# Designing a minibinder for a Bacillus lipocalin-like protein

An arginine stands out on one strand of the target, a lipocalin-like domain-containing protein from Bacillus, offering hydrogen bonds amid aromatic and aliphatic side chains. The starting binder for this site has 64 residues arranged in three helices.

Target sequence: MQLKEQFIGVWKLDNLYIQNDNGVKFYPLGEDVNGLIMYNVDNYMNVIITQGNLPLEQLPVDVFNKLSDEDKIFLNLNHIAYSGTFKVDVQKKAVIHNVQVIPMKNATDIQFTRFYHFRENELILTTLPMELNNTPQSNTPILVWKRWS

Starting binder: SETNKNIKRQALKAMIFFKNIEKFSTDKKRAKSIREFVKEVKKDYDNGDEDKLEEAIQKFYQFF

Modelled complex:
Amino acid sequence: MQLKEQFIGVWKLDNLYIQNDNGVKFYPLGEDVNGLIMYNVDNYMNVIITQGNLPLEQLPVDVFNKLSDEDKIFLNLNHIAYSGTFKVDVQKKAVIHNVQVIPMKNATDIQFTRFYHFRENELILTTLPMELNNTPQSNTPILVWKRWS
Amino acid sequence: SETNKNIKRQALKAMIFFKNIEKFSTDKKRAKSIREFVKEVKKDYDNGDEDKLEEAIQKFYQFF
């Protein structure tokens, strides 16, 4: 049985958090997250993640003061979504998401690498540290997905 | 011509997300780098630089 077959199905987002260097969890989308990730036999995947109200007051004041009602409605539909194909790299213990559909103009050749860990009915996905302004962000985001029948 | 509203709105979501990470960071160097990154996103937002905004949005999506 190929490892890919363990991915196949529908998974509901149970938790999304980042740990700091002291192991303390923080929740960049809040503790009340919602989402689905799906993998199928034909090597397609999709994901959607939503959260409730965005704390718009965290925006720069001049940007916040210029938000239209339409902008606020759009931001309250706060979601992250993409789809494409996937491939399992058993040696790296990673699933690679080859993005084909994403709400951006220049979506070609985007790959997202996720390190996987299976336990019982859970799929745990993490990422590599990301470099922001020439400084690696060593905290690893952790997404806990539960199999949803 | 006008900057794509969807790209600008996604940049706003990215700014809020990275600002939240900055607030909870315990490392001063990493927090500073996030603050500077958010400043650059805001600059690109004000200038309507869609290509730079899409680069920032891709970094946001890499968490998911």

Nothing here has been measured in a laboratory: all structures and effects on binding are computed. Each trial makes substitutions in the baseline, the best binder so far, and is compared with it.

## Trial 1

Can the I7L/F18N/Q58D/Y61Q variant out-bind the starting design?

Prediction: No, it falls far short. In the baseline, binder Y61 lies against target I80, Y82, I102, P103 and F112, while binder F18 meets target L132. Replacing both rings with polar groups plausibly costs hydrophobic packing, but the variant cannot be placed reliably on the target, so the cause is uncertain.

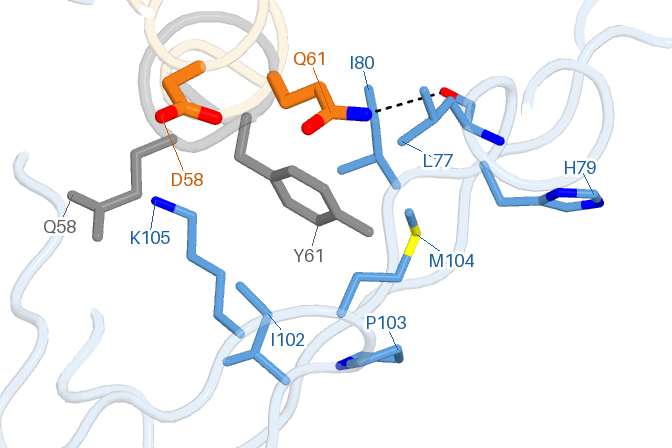
Y61Q and Q58D, with old side chains gray and new ones orange, beside target I80, I102 and M104 in blue. Here and below, any dashes link polar atoms that lie close in one sampled model; the description keeps to bonds found in a majority of the models.

## Trial 2

Suppose L12V/R30K/S33T/F63M is introduced. What happens to binding?

Prediction: Binding stays about level, and the baseline stands. Binder V12 still reaches target L59 and L75, and binder M63 keeps target M130 and P141 while adding T140. These hydrophobic replacements seem adequate. Binder position 30 loses its salt bridge to target D21 without an evident net cost.

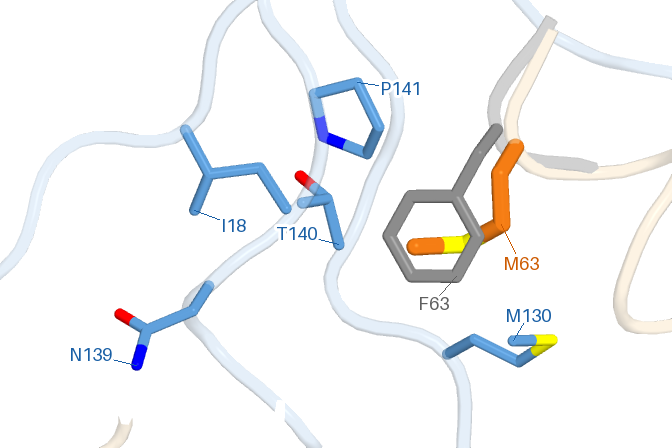
F63M near target M130, T140 and P141.

## Trial 3

Does K23I/F37G/I57L/Y61L impair binding?

Prediction: Yes, severely. Binder L61 retains target I80, I102 and F112 but loses Y82, P103 and the hydrogen bond from its own backbone to target R114. Binder G37 gives up target L132, and glycine may also loosen helix 2. Either change could contribute.

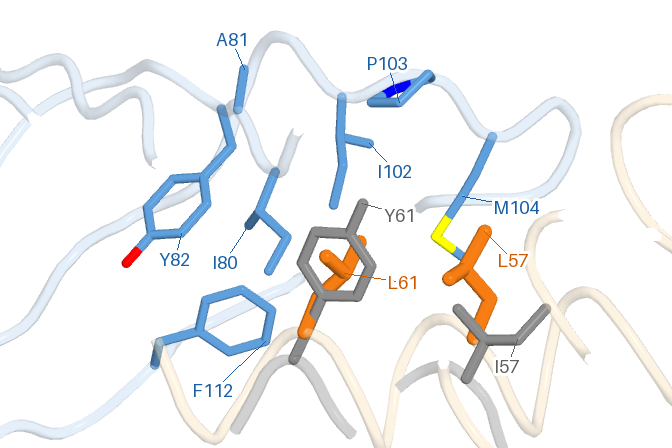
Y61L and I57L among target I80, Y82, M104 and F112.

## Trial 4

Can the F24H/K42A variant out-bind the baseline?

Prediction: Yes, it can, and it becomes the baseline. Binder H24 keeps a ring against target F26, and its backbone gains a hydrogen bond to target N20. Binder A42 drops the lysine's salt bridge to target D62. Elsewhere, binder Q10 trades its hydrogen bond to the target's P103 backbone for bonds to N78 and the H79 backbone. The new bonds may explain the gain, though neither substitution is tested alone.

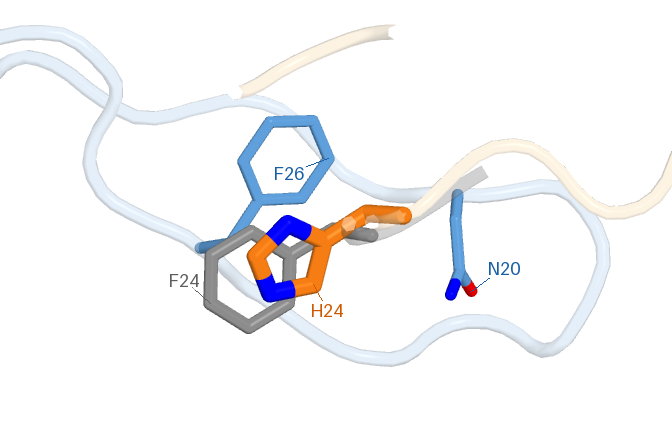
F24H beside target N20 and F26.

## Trial 5

What happens to binding with N6G/F17L?

Prediction: Binding stays put, so neither substitution is kept. Binder G6 loses a hydrogen bond to target N78. Binder L17 holds target P28 but no longer reaches L29 or P141. New contacts, including a hydrogen bond from binder S25 to target D21, may compensate.

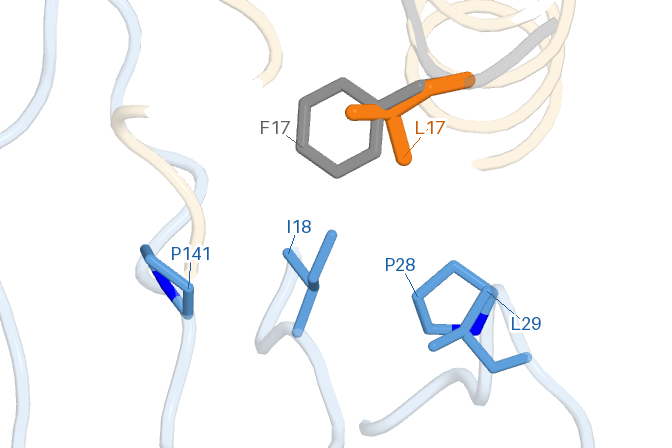
F17L near target P28, L29 and P141.

## Trial 6

Does N6M/Q10E/F37A/Q58K weaken binding?

Prediction: No, binding is left intact, and the baseline is unchanged. Binder positions 6 and 10 exchange hydrogen bonds to target N78 for packing against target P103, with the methionine also reaching M104. Binder A37 loses target L132, which suggests that the ring at position 37 is dispensable in this combination.

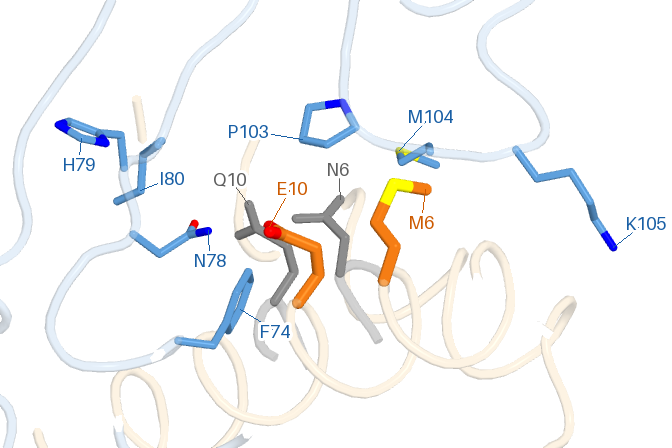
Q10E and N6M near target N78, P103 and M104.

## Trial 7

Can R9E/R30E/Q58N/F64I bind more tightly than the baseline?

Prediction: Yes, and all four substitutions are carried forward. Binder E9 gives up salt bridges to target E70 and D71 but hydrogen-bonds to N78. Binder E30 trades a salt bridge with target D21 for hydrogen bonds to the side chain and backbone of target S138.

Binder N58 only grazes the target, and binder I64 keeps target I80 while losing L16, L29 and I49. The new polar contacts, including a salt bridge between binder D51 and target K105, may outweigh these losses, but no single substitution can be credited.

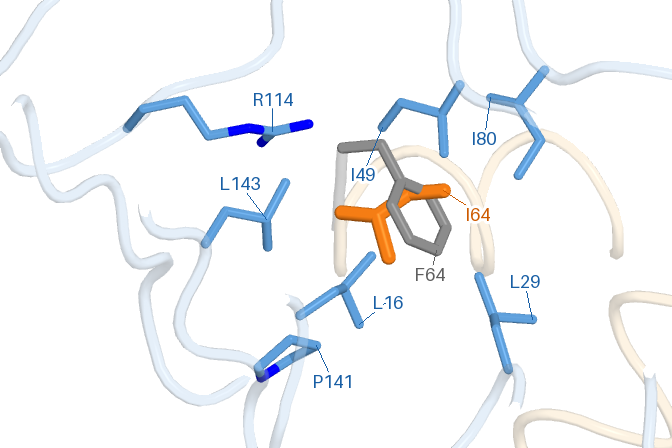
F64I with target L16, L29, I49 and I80.

## Trial 8

If E9R/E50Y is introduced, how does binding respond?

Prediction: It hardly moves, and the baseline stays. Binder R9 recovers its salt bridges to target E70 and D71, while binder positions 50 and 51 both lose theirs to target K105. The effects may cancel, or each may be small.

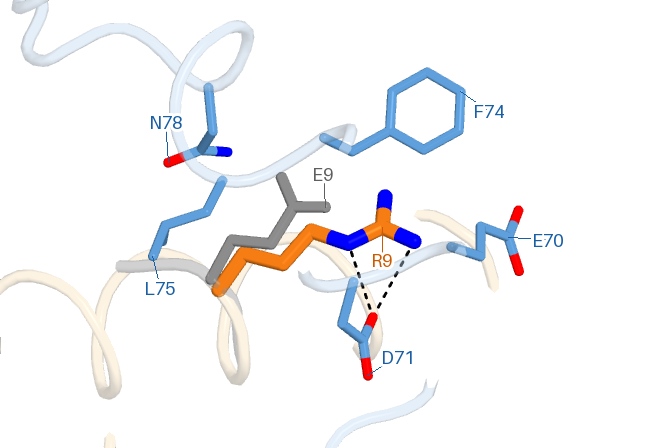
E9R near target E70, D71, F74 and N78.

## Trial 9

Does N20F/H24K/Q62W/F63L impair binding?

Prediction: Yes, greatly. In the baseline, binder Q62 rests against target F112 and M130, with its backbone bonded to R114, and binder F63 sits against target M130, Q137, T140 and P141. Tryptophan might crowd this region, but no dependable bound structure emerges to show which substitution does the harm.

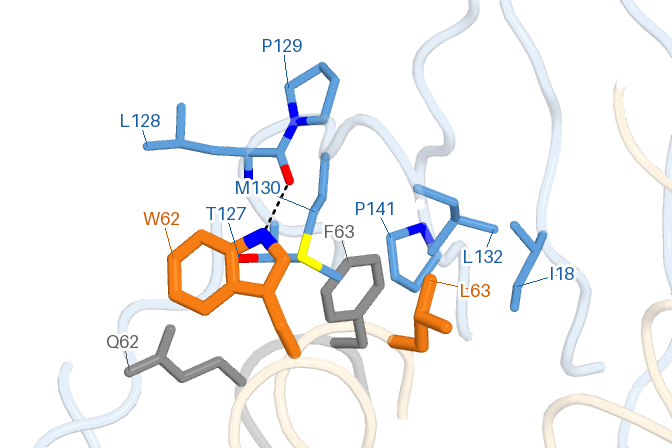
Q62W and F63L near target T127, M130 and P141.

## Trial 10

Can the E9R/E55K variant out-bind the baseline?

Prediction: No, it ties and is not kept. Binder position 55 makes no lasting target contact with either side chain. Binder R9 replaces a hydrogen bond to target N78 with a salt bridge to D71, still touching F74. The charge at position 9 therefore seems to matter little.

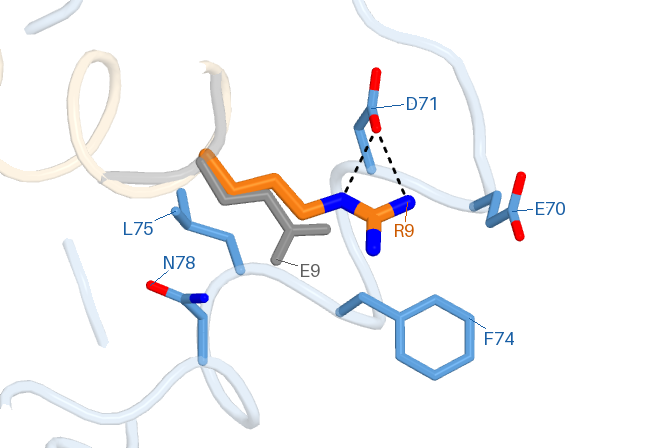
E9R beside target D71, F74 and N78.

## Trial 11

Suppose the binder takes on N20W/E30H/E54I/F63I. What happens to binding?

Prediction: Binding decreases sharply. Binder H30 loses the hydrogen bonds to target S138, binder I54 loses those to target K105 and N106, and binder I63 no longer reaches target Q137 or T140. Binder W20 adds packing against target F26, P55 and Q58, but that wider contact does not rescue the combination.

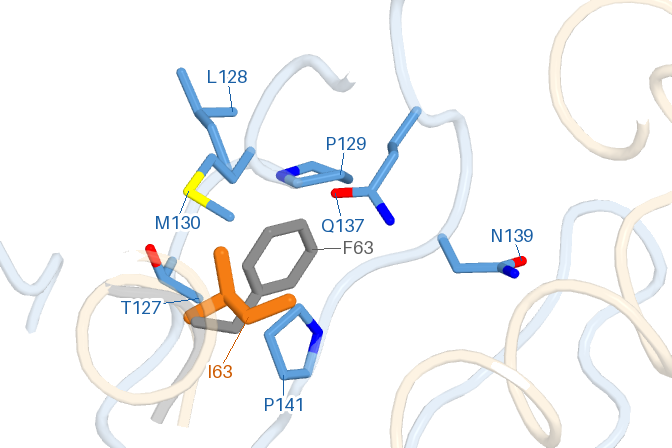
F63I near target M130, Q137 and P141.

## Trial 12

Does E36W/F37Y harm binding?

Prediction: No, binding is essentially preserved, and the baseline remains. Binder Y37 meets target L132 as phenylalanine does, and binder W36 settles against target N133. That extra contact with a polar loop residue appears to add little.

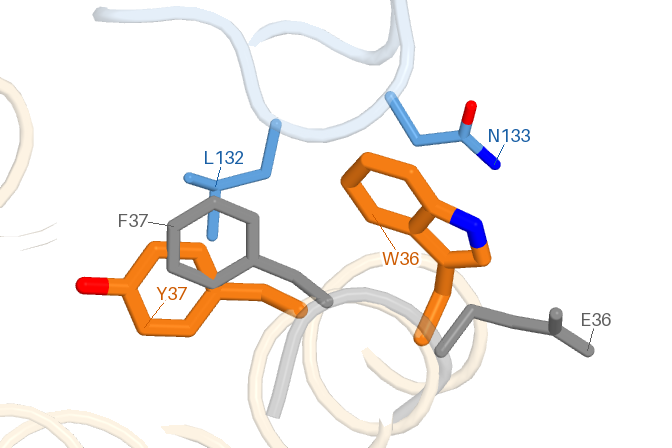
F37Y and E36W beside target L132 and N133.

## Trial 13

Can E9A/E54M improve on the baseline's binding?

Prediction: No, the two are about even, and the baseline holds. Binder A9 still touches target F74 and N78. Binder M54 keeps target M104 but loses the hydrogen bonds to K105 and N106. Those bonds thus look replaceable, perhaps helped by a new salt bridge between binder K5 and target E70.

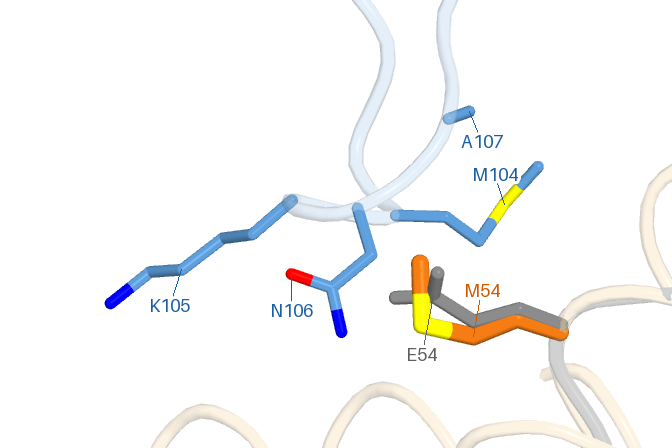
E54M near target M104, K105 and N106.

## Trial 14

What does introducing F17W/T26F do to binding?

Prediction: Binding decreases. Binder W17 adds target L16 to its existing partners, and binder F26 lies against target N20 and N22. However, binder I21 loses target F26 and N139, and the backbone of binder H24 loses its bond to target N20. The larger rings may displace the end of helix 1.

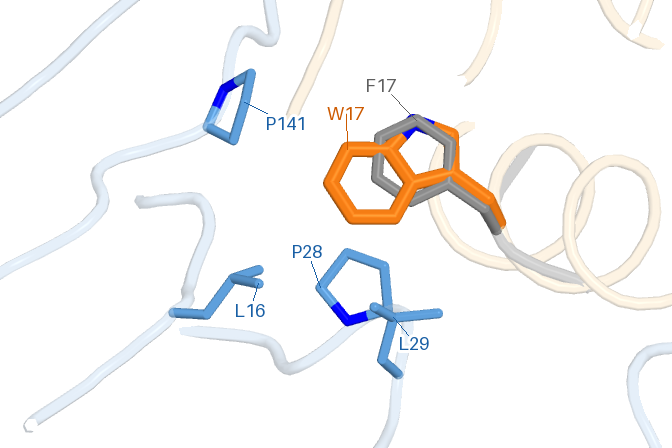
F17W among target L16, P28, L29 and P141.

## Trial 15

Does Q10E/I34V impair binding?

Prediction: Yes, binding is impaired. Binder V34 keeps target Q137 and adds L132. Binder E10 still bonds to target N78 but loses the H79 backbone, possibly because glutamate lacks glutamine's hydrogen-bond donor. Since Q10E is tolerated in trial 6, either its cost depends on its neighbors or I34V contributes.

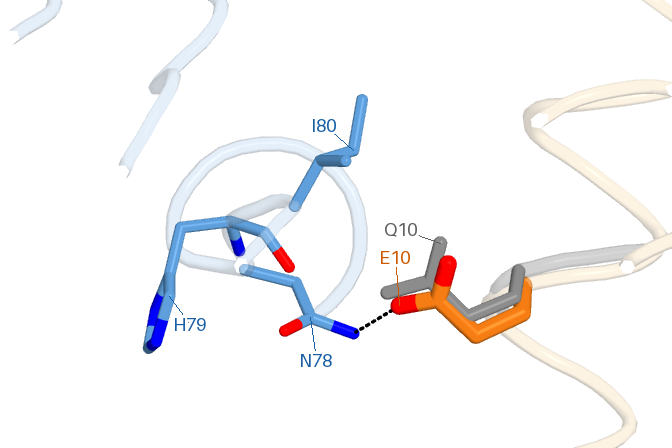
Q10E beside target N78, H79 and I80.

## Trial 16

Can the K13S/I16Y/F63I/I64W variant out-bind the baseline?

Prediction: No, it trails by a wide margin. Binder S13 keeps a hydrogen bond to target N78 but lacks the lysine's reach across Q51, L54 and L75. Binder Y16 loses target L56, and binder I63 again loses target Q137 and T140. These losses may outweigh the contacts that binder W64 gains with target L16, L29 and I49.

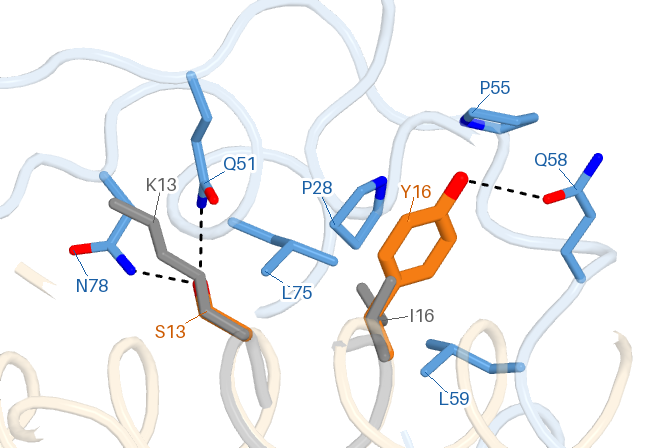
I16Y and K13S near target Q51, P55, L59 and N78.

## Trial 17

With M15I/F17I/Y45K/Y61F introduced, what happens to binding?

Prediction: Binding drops steeply. Binder I15 and K45 both let go of target V63, and binder I17 keeps target L29 but loses P28 and P141. Binder F61 preserves the tyrosine's contacts, so lost packing elsewhere is the likelier cause, although a role for the hydroxyl cannot be excluded.

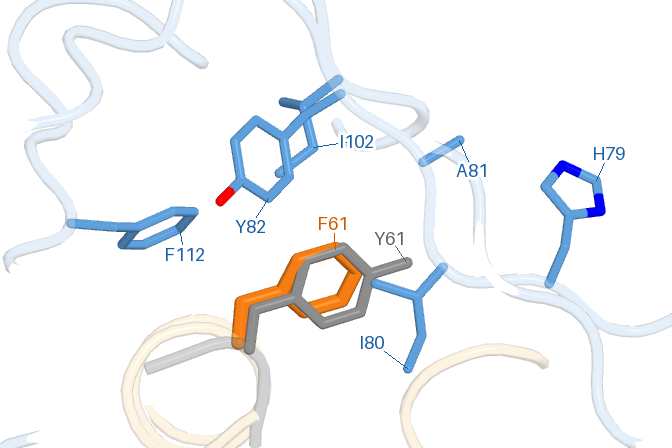
Y61F among target I80, Y82, I102 and F112.

## What this target wants from a binder

The best design comes from trial 7. It carries R9E/F24H/R30E/K42A/Q58N/F64I and is predicted to bind better than the start, with a confidently modelled interface.

Final binder: SETNKNIKEQALKAMIFFKNIEKHSTDKKEAKSIREFVKEVAKDYDNGDEDKLEEAINKFYQFI

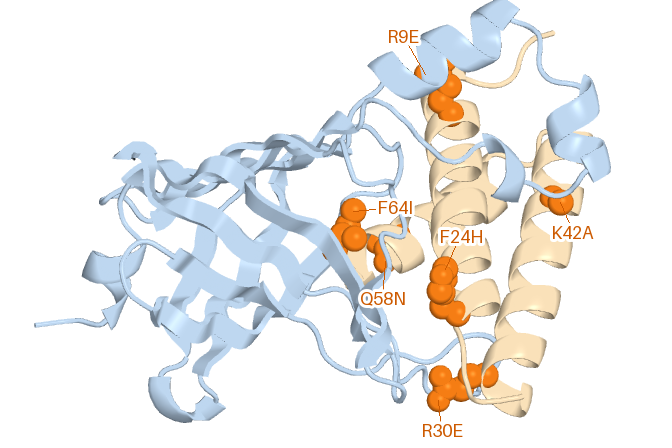
The final complex, with the target pale blue, the binder pale orange and side chains that differ from the start as orange spheres.

The predictions favor hydrophobic packing along two binder helices. On helix 3, aromatic Y61 meets target I80, Y82, I102 and F112, and the backbones of binder Y61 and Q62 bond to target R114. Binder position 63 suits phenylalanine or methionine against target M130 and P141. On helix 1, the favored residues are a long K13, aliphatic M15 and I16, and phenylalanine or leucine at 17.

Around this core, the predictions favor hydrogen bonds: binder Q10 with target N78 and H79, the binder H24 backbone with target N20, and binder E30 with target S138. Binder positions 9 and 37 accept varied side chains.

Combinations predicted to weaken binding include those that remove the ring at binder position 61, put leucine or isoleucine at 63, shorten K13, or place bulky rings at 20 or 26. Every trial changes several residues, so these are patterns to avoid, with each position's share still an inference.